# Pairing a minibinder with a bacterial putative nickel-responsive regulator

The starting design was a 93-residue minibinder that laid its third strand alongside a strand of its target, a putative nickel-responsive regulator from bacteria. All structures and binding outcomes described here were computed, not measured.

Target sequence: MERLTISLDSDLAQQFDEYLKAQGYSNRSEGMRDLIREKLEQQSIQKQQEELKSDANCIGSITYIYDHQERELASKLAKVQHDHHNIAISSLRIPLDHHHCMETIMLNGQTSKVRAFCNEIIAKPGIRHGKAYLVPVEVKHSKHEGQDHIHNTPQN

Starting binder: SRYRRFFRFARAALRNGRATATLVDLDPETGEVLASFELPVRVRRGGRRERIRVGVTKRLRLPPDDDASDAEIRALADRVARQIRRLVRAALQ

This is the structural model for those sequences.
């Protein structure tokens, strides 16, 4: 049995204790083990579903916050978009203050490639609050006004 | 080229001399472009007016032939500029 020591600020620790009481746990260790187990089970199920659909197309978004005055980071983010051709559909970057901007990139492509793109961004030092939302879709072709249109239909 | 004309018309359609429109990437197989736009916008933060530069990128399909008329390219540029302005306005409300 491994022992872990965890430091929490007092406000978070109080919220955790209130949660434990509400759920009927008798001690912090019992609650923590269940939370860890539940989270790991959720991630395992998600990975299995993604592996079964790894070649499917997906649409989605990634949102993150970074310091736009850090030119090396901004350059690296631009390079990620360049190196991953055809993943980014559009993006919006809004400066929030002198040292923060929020950027959202709309994404379309093969699920494995879109996830690799998102993971590369999220892993960069200086990226904060990075979160991706991906929805697998079936790629369909239709014609409209003489143009070939691609429709991405969400799959459950 | 059609790309040079598009960006010229798009910059004009944004109706802001400090706005930029640049080519980020060209897909050689499809001819689609990833275009980057920056617009200066005035916002109020903490009781002060500030000018910020909002960036937008957008993947676009231009007419496939350099023989496309200026009217066709300008119409696309006008539509894109309206979309960009609308998006920036909505994001800042």
């Amino acid at each position: 049995m491994e022992r872990l020591t965890i430091s929490l600020d007092s406000d978070l620790a109080q919220q955790f204790d209130e949660y434990l009481k509400a759920q009927g746990y008798s001690n912090r260790s019992e609650g923590m083990r269940d939370l860890i187990r539940e989270k790991l089970e959720q991630q395992s199920i998600q990975k299995q579903q993604e592996e079964l659909k790894s070649d499917a197309n997906c649409i989605g978004s990634i949102t993150y916050i970074y310091d736009h005055q850090e030119r090396e980071l901004a350059s690296k983010l631009a390079k990620v978009q360049h190196d991953h051709h055809n993943i980014a559909i559009s993006s919006l970057r809004i400066p929030l203050d002198h040292h923060h901007c929020m950027e959202t990139i709309m994404l379309n492509g093969q699920t494995s490639k879109v996830r690799a793109f998102c993971n590369e961004i999220i892993a960069k030092p200086g990226i904060r609050h990075g979160k991706a939302y991906l929805v697998p879709v079936e790629v369909k072709h239709s014609k409209h006004e003489g143009q070939d249109h691609i429709h991405n239909t969400p799959q459950n | 080229s059609r790309y040079r004309r598009f960006f010229r018309f798009a910059r004009a359609a944004l109706r802001n001399g400090r706005a930029t429109a640049t080519l980020v990437d060209l897909d050689p197989e499809t001819g689609e472009v990833l275009a980057s736009f920056e617009l200066p916008v005035r916002v109020r933060r903490g009781g002060r007016r500030e000018r910020i530069r909002v960036g937008v990128t957008k993947r676009l399909r231009l007419p496939p032939d350099d023989d496309a008329s200026d009217a066709e390219i300008r119409a696309l540029a006008d539509r894109v500029a309206r979309q960009i302005r609308r998006l920036v306005r909505a994001a800042l409300q």

Residues belong to the binder unless marked as the target's. Along the third strand, Gly55, Thr57 and Arg59 made backbone hydrogen bonds with target Arg93, Ser91 and Ile89, respectively, and Ile52 rested against target Pro95. From the second strand, Arg45 hydrogen-bonded to the backbone of target Pro95 and Leu96, while Glu38 formed a salt bridge with target Arg93. On the first strand, Asp25 and Asp27 hydrogen-bonded to target His85 and Asn86. In each round, a script made swaps in the best design so far, the incumbent.

1. Swapping Leu34 to Gln, Gly55 to Arg and Leu87 to Glu strengthened predicted binding, and all three were carried forward. Arg55 kept the backbone pairing and added a long side chain against target Arg93, despite their like charges. Gln34 and Glu87 only grazed the target. Elsewhere, Val54 gained packing with target Ile94 and Arg59 with target His85, while the polar links of Asp25, Asp27 and Glu38 disappeared. Added packing may have outweighed those losses, though no single swap can take the credit.

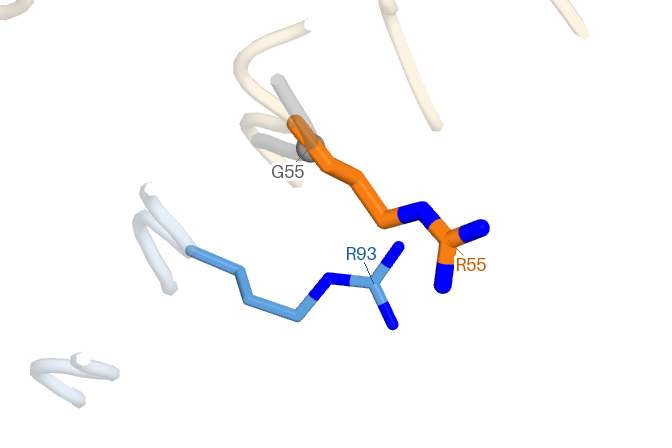
Gly55 to Arg beside target Arg93, with the old side chain gray, the new one orange and target residues blue. Here and below, any dashes link polar atoms that lie close in one sampled model; the text follows the consensus of the predictions, so the two can differ.

2. With Asp25 to Arg, Arg55 to Tyr and Ile84 to Val, the design ranked far worse than the incumbent. It could not be placed reliably on the target, so its new contacts were unknown. Of the replaced residues, only Arg55 had been closely engaged, making the rigid tyrosine ring beside target Arg93 a plausible cause.

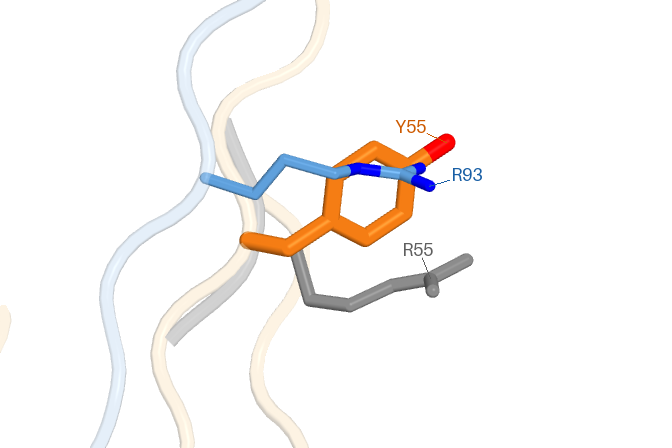
Arg55 to Tyr beside target Arg93.

3. Gln34 to Leu, Glu38 to Asp and Leu92 to Ala made predicted binding much weaker, and no dependable complex emerged. Leucine at 34 had been tolerated in the starting design, and Glu38 only brushed target Arg93. Binder Leu92, however, had reached from the second helix to target Ile94, a hydrophobic contact that alanine was probably too short to keep.

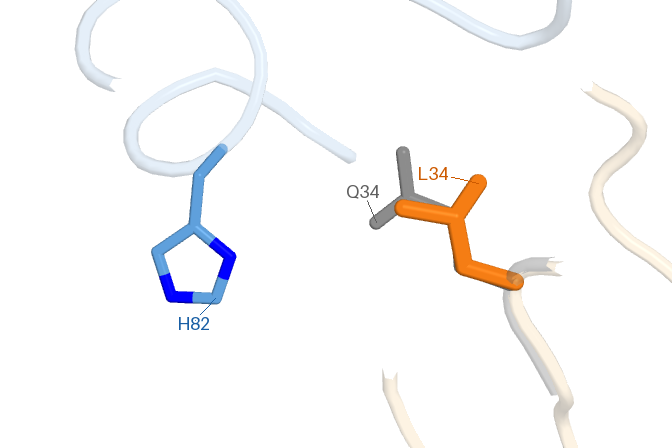
Gln34 to Leu near target His82.

4. The combination of Arg11 to Gln, Asp25 to Glu and Arg55 to Tyr greatly underperformed in silico. Its position on the target was uncertain. Arg11 had made no lasting contact and Asp25 very little, so suspicion again fell on tyrosine at 55.

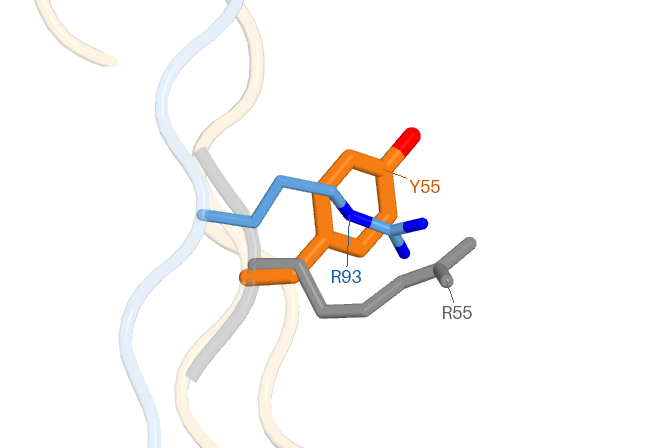
Arg55 to Tyr, shown with target Arg93.

5. A variant carrying Glu29 to Gly, Lys58 to Val and Leu92 to Ala was predicted to bind far more weakly, with no clear binding mode. Glu29 had sat in a loop without steady target contact, and Lys58 had skimmed target Ile89 and Ser90. The most substantial contact at stake was that of binder Leu92 with target Ile94.

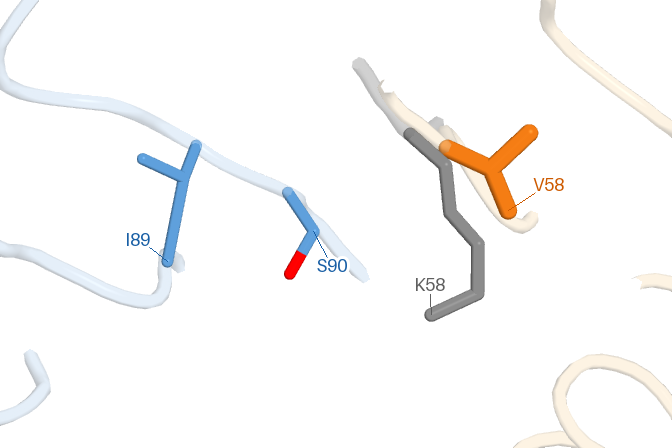
Lys58 to Val near target Ile89 and Ser90.

6. Asp25 to Pro, Asp27 to Asn and Glu32 to Ala ranked better and gave the new incumbent. None of the new residues steadily touched the target. Neighbouring Leu26 came to rest against target His85, while Thr57 lost a hydrogen bond to target Ser91 but kept its backbone pairing. Removing these acidic side chains, or reshaping the first strand with proline, may have helped indirectly.

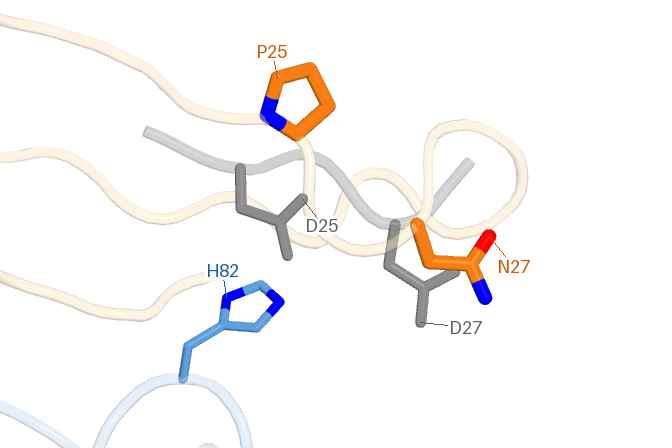
Asp25 to Pro and Asp27 to Asn, shown with target His82.

7. After Glu50 to Val, Leu60 to Val and Leu92 to Ala, predicted binding was much weaker and the modelled complex unreliable. Neither Glu50 nor Leu60 had held the target. Alanine at 92 had now fared badly with different companions each time, strengthening the inference that its predecessor's reach to target Ile94 mattered.

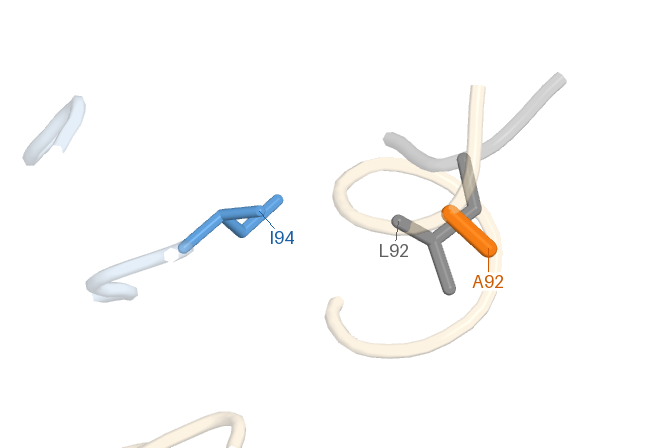
Binder Leu92 to Ala beside target Ile94.

8. Arg55 to Tyr, Lys58 to Ser and Val88 to Tyr together ranked far worse, leaving no trustworthy placement. Besides putting tyrosine opposite target Arg93 again, this round shortened a side chain that lay against target Ser90 and enlarged one near target Leu92. Any of these could have disturbed the fit.

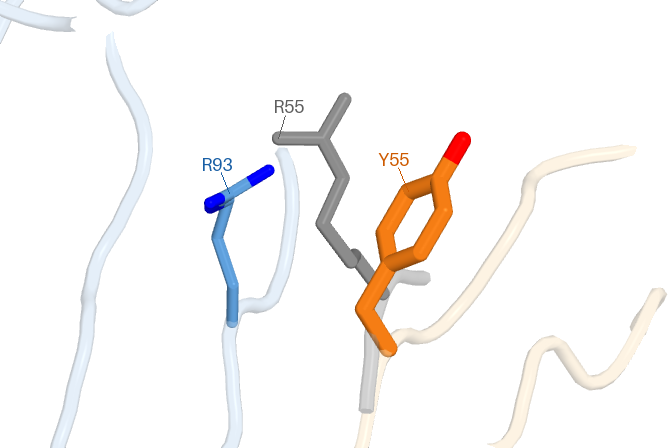
Arg55 to Tyr opposite target Arg93.

9. Swapping Glu38 to Ser, Arg45 to Lys and Thr57 to Ile sharply weakened predicted binding, and the binder found no convincing seat. Lysine kept the positive charge but lacked arginine's broad guanidinium group, which may better suit the backbone oxygens of target Pro95 and Leu96. Isoleucine could also have upset the pairing at target Ser91.

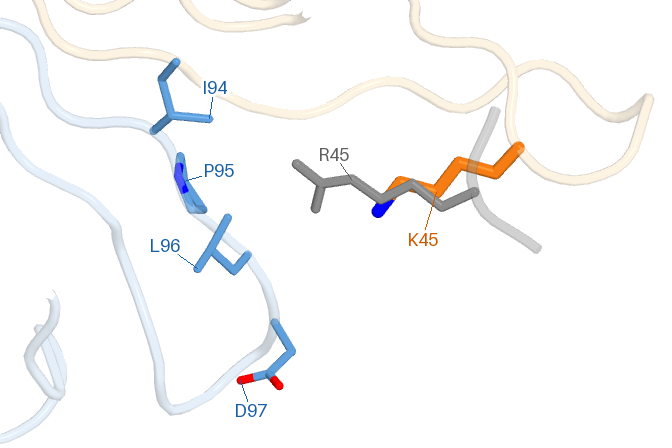
Arg45 to Lys near target Ile94, Pro95, Leu96 and Asp97.

10. With Arg45 to Ser, Arg55 to Lys and Thr57 to Ile, the design heavily underperformed the incumbent in silico. No reliable structure was available to explain why. Serine was probably too short to reach the target backbone as Arg45 had, but the other swaps also altered residues paired with target Arg93 and Ser91.

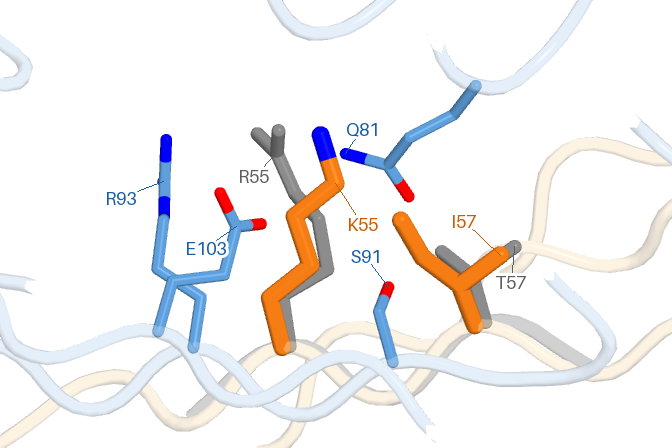
Arg55 to Lys and Thr57 to Ile, with target Gln81, Ser91, Arg93 and Glu103.

11. Leu26 to Gln, Ile52 to Thr and Glu87 to Gln produced a design predicted to bind much more weakly, its placement unresolved. Leu26 had leaned on target His85 and Ile52 on target Pro95. More polar side chains were plausibly poorer partners for those rings.

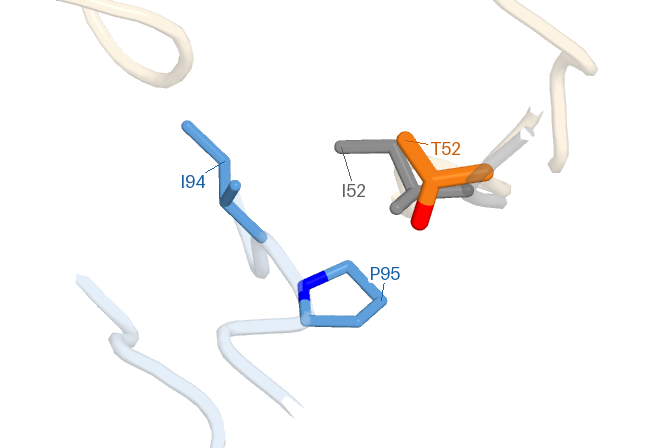
Ile52 to Thr near target Ile94 and Pro95.

12. The round combining Glu38 to Val, Arg55 to Glu and Val88 to Asn ranked far worse. Glu55 retained pairing and packing with target Arg93 and added a salt bridge, while Leu26, Val54 and Arg59 also gained contacts. Yet Val38 made no steady contact, and Arg45 lost its hold on target Pro95 and Leu96. The loss at Arg45 may have cost more than the attractive charge pair returned.

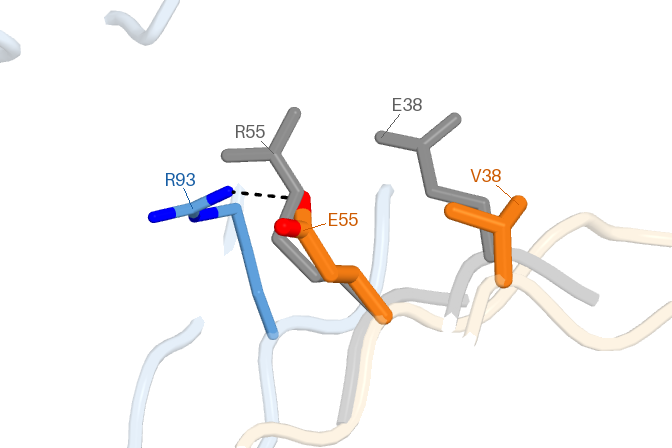
Arg55 to Glu and Glu38 to Val around target Arg93.

13. Arg45 to Leu, Val56 to Leu and Glu87 to Met left predicted binding far weaker, without a credible complex. Val56 and Glu87 had made only glancing contact. A leucine side chain cannot donate Arg45's hydrogen bonds, which offered one explanation, though extra bulk at 56 might also have disturbed the third strand.

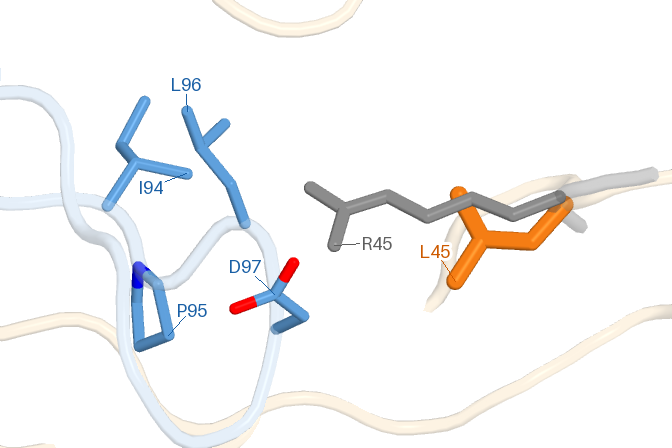
Arg45 to Leu beside target Ile94 through Asp97.

14. Changing Arg53 to Glu, Arg55 to Asn and Glu87 to Asn gave a design that ranked worse. Asn55 still paired with and lay against target Arg93, now without the like charge, and the light contacts at 53 and 87 persisted. The contacts did not explain the decline.

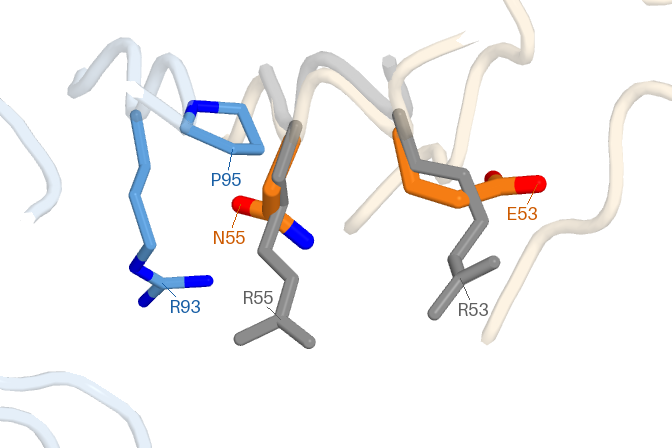
Arg55 to Asn and Arg53 to Glu near target Arg93 and Pro95.

15. A design with Glu38 to Gln, Arg45 to Glu and Glu87 to Asp underperformed in silico by a wide margin. Glu45 kept none of arginine's contacts with target Pro95 and Leu96, and Gln38 no longer grazed target Arg93. A carboxylate cannot donate hydrogen bonds to backbone oxygens, consistent with a need for a long donor at 45.

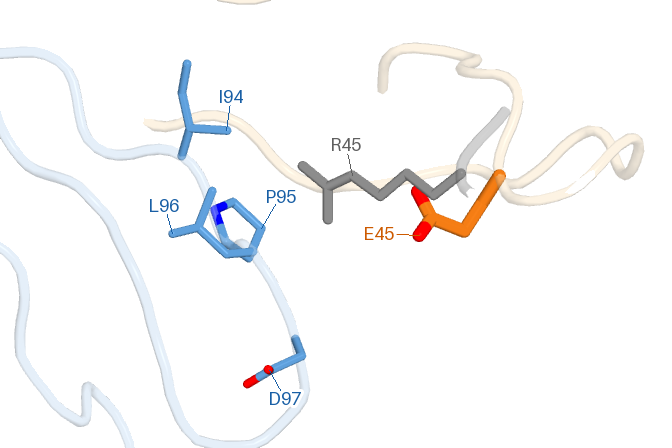
Arg45 to Glu, shown with target Ile94 through Asp97.

16. Arg59 to Val, made alone, was predicted to bind more tightly and became the incumbent. Valine preserved the backbone pairing and packing with target Ile89 and also met target His85, which Arg59 by then no longer did. A compact, strand-favoring hydrophobic residue apparently suited this spot between the target's helix and strand.

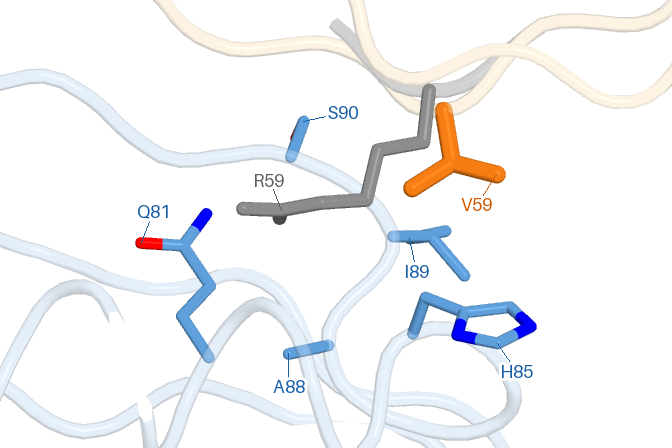
Arg59 to Val among target Gln81, His85, Ala88, Ile89 and Ser90.

17. The single swap of binder Leu92 to Phe weakened predicted binding. Both side chains lay against target Ile94, so contacts alone gave no reason. Together with the alanine variants, the result suggested a preference for leucine's intermediate size or its shape.

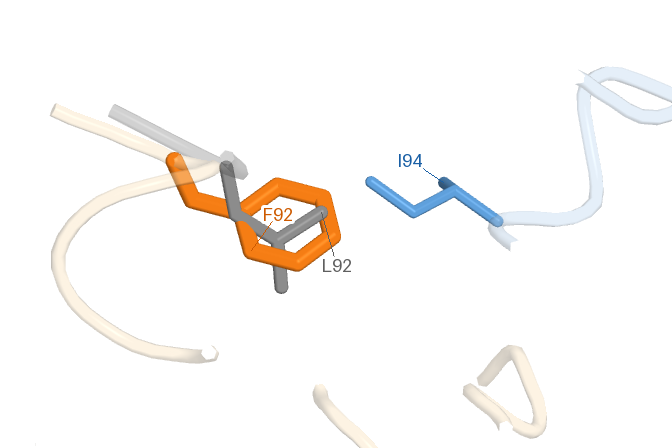
Binder Leu92 to Phe beside target Ile94.

18. Val56 to Ser, on its own, ranked far worse, and the binder could no longer be placed with confidence. Valine had only brushed target Ser91 and Leu92, too little to explain so large a drop. Its branched, hydrophobic side chain may instead have supported the fold of the pairing strand.

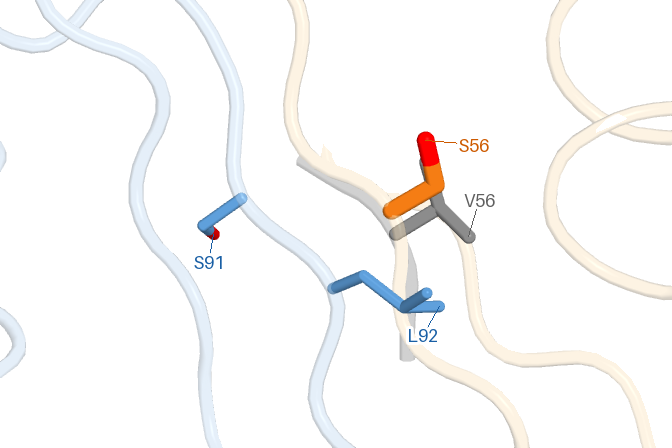
Val56 to Ser near target Ser91 and Leu92.

The best design came from round 16. It carried Asp25 to Pro, Asp27 to Asn, Glu32 to Ala, Leu34 to Gln, Gly55 to Arg, Arg59 to Val and Leu87 to Glu, and ranked far better than the start. In its confidently predicted interface, Leu26 and Gln34 both met target His82, and Glu38 again formed a salt bridge with target Arg93.

Final binder: SRYRRFFRFARAALRNGRATATLVPLNPETGAVQASFELPVRVRRGGRRERIRVRVTKVLRLPPDDDASDAEIRALADRVARQIRREVRAALQ

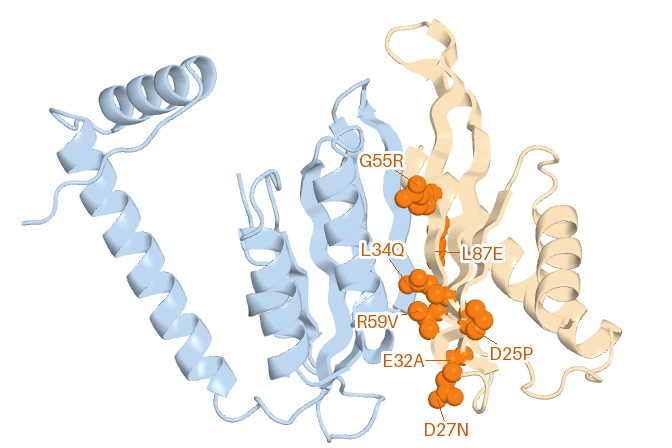
The whole final complex, with the target pale blue, the binder pale orange and side chains that differ from the start as orange spheres.

Against this target, the predictions favor a strand whose positions 55, 57 and 59 pair with the backbone of target Arg93, Ser91 and Ile89. Around it they favor aliphatic packing: Val59 against target His85 and Ile89, Leu26 against target His82 and His85, Val54 and Leu92 against target Ile94, and Ile52 against target Pro95. Single swaps support valine at 56 and 59 and leucine at 92. Combined swaps suggest, less certainly, arginine at 45 to reach the backbone of target Pro95 and Leu96, and arginine at 55 to lie along target Arg93. The predictions argue against serine at 56, alanine or phenylalanine at 92, tyrosine at 55, and replacing Arg45 or trading its contacts for a salt bridge elsewhere.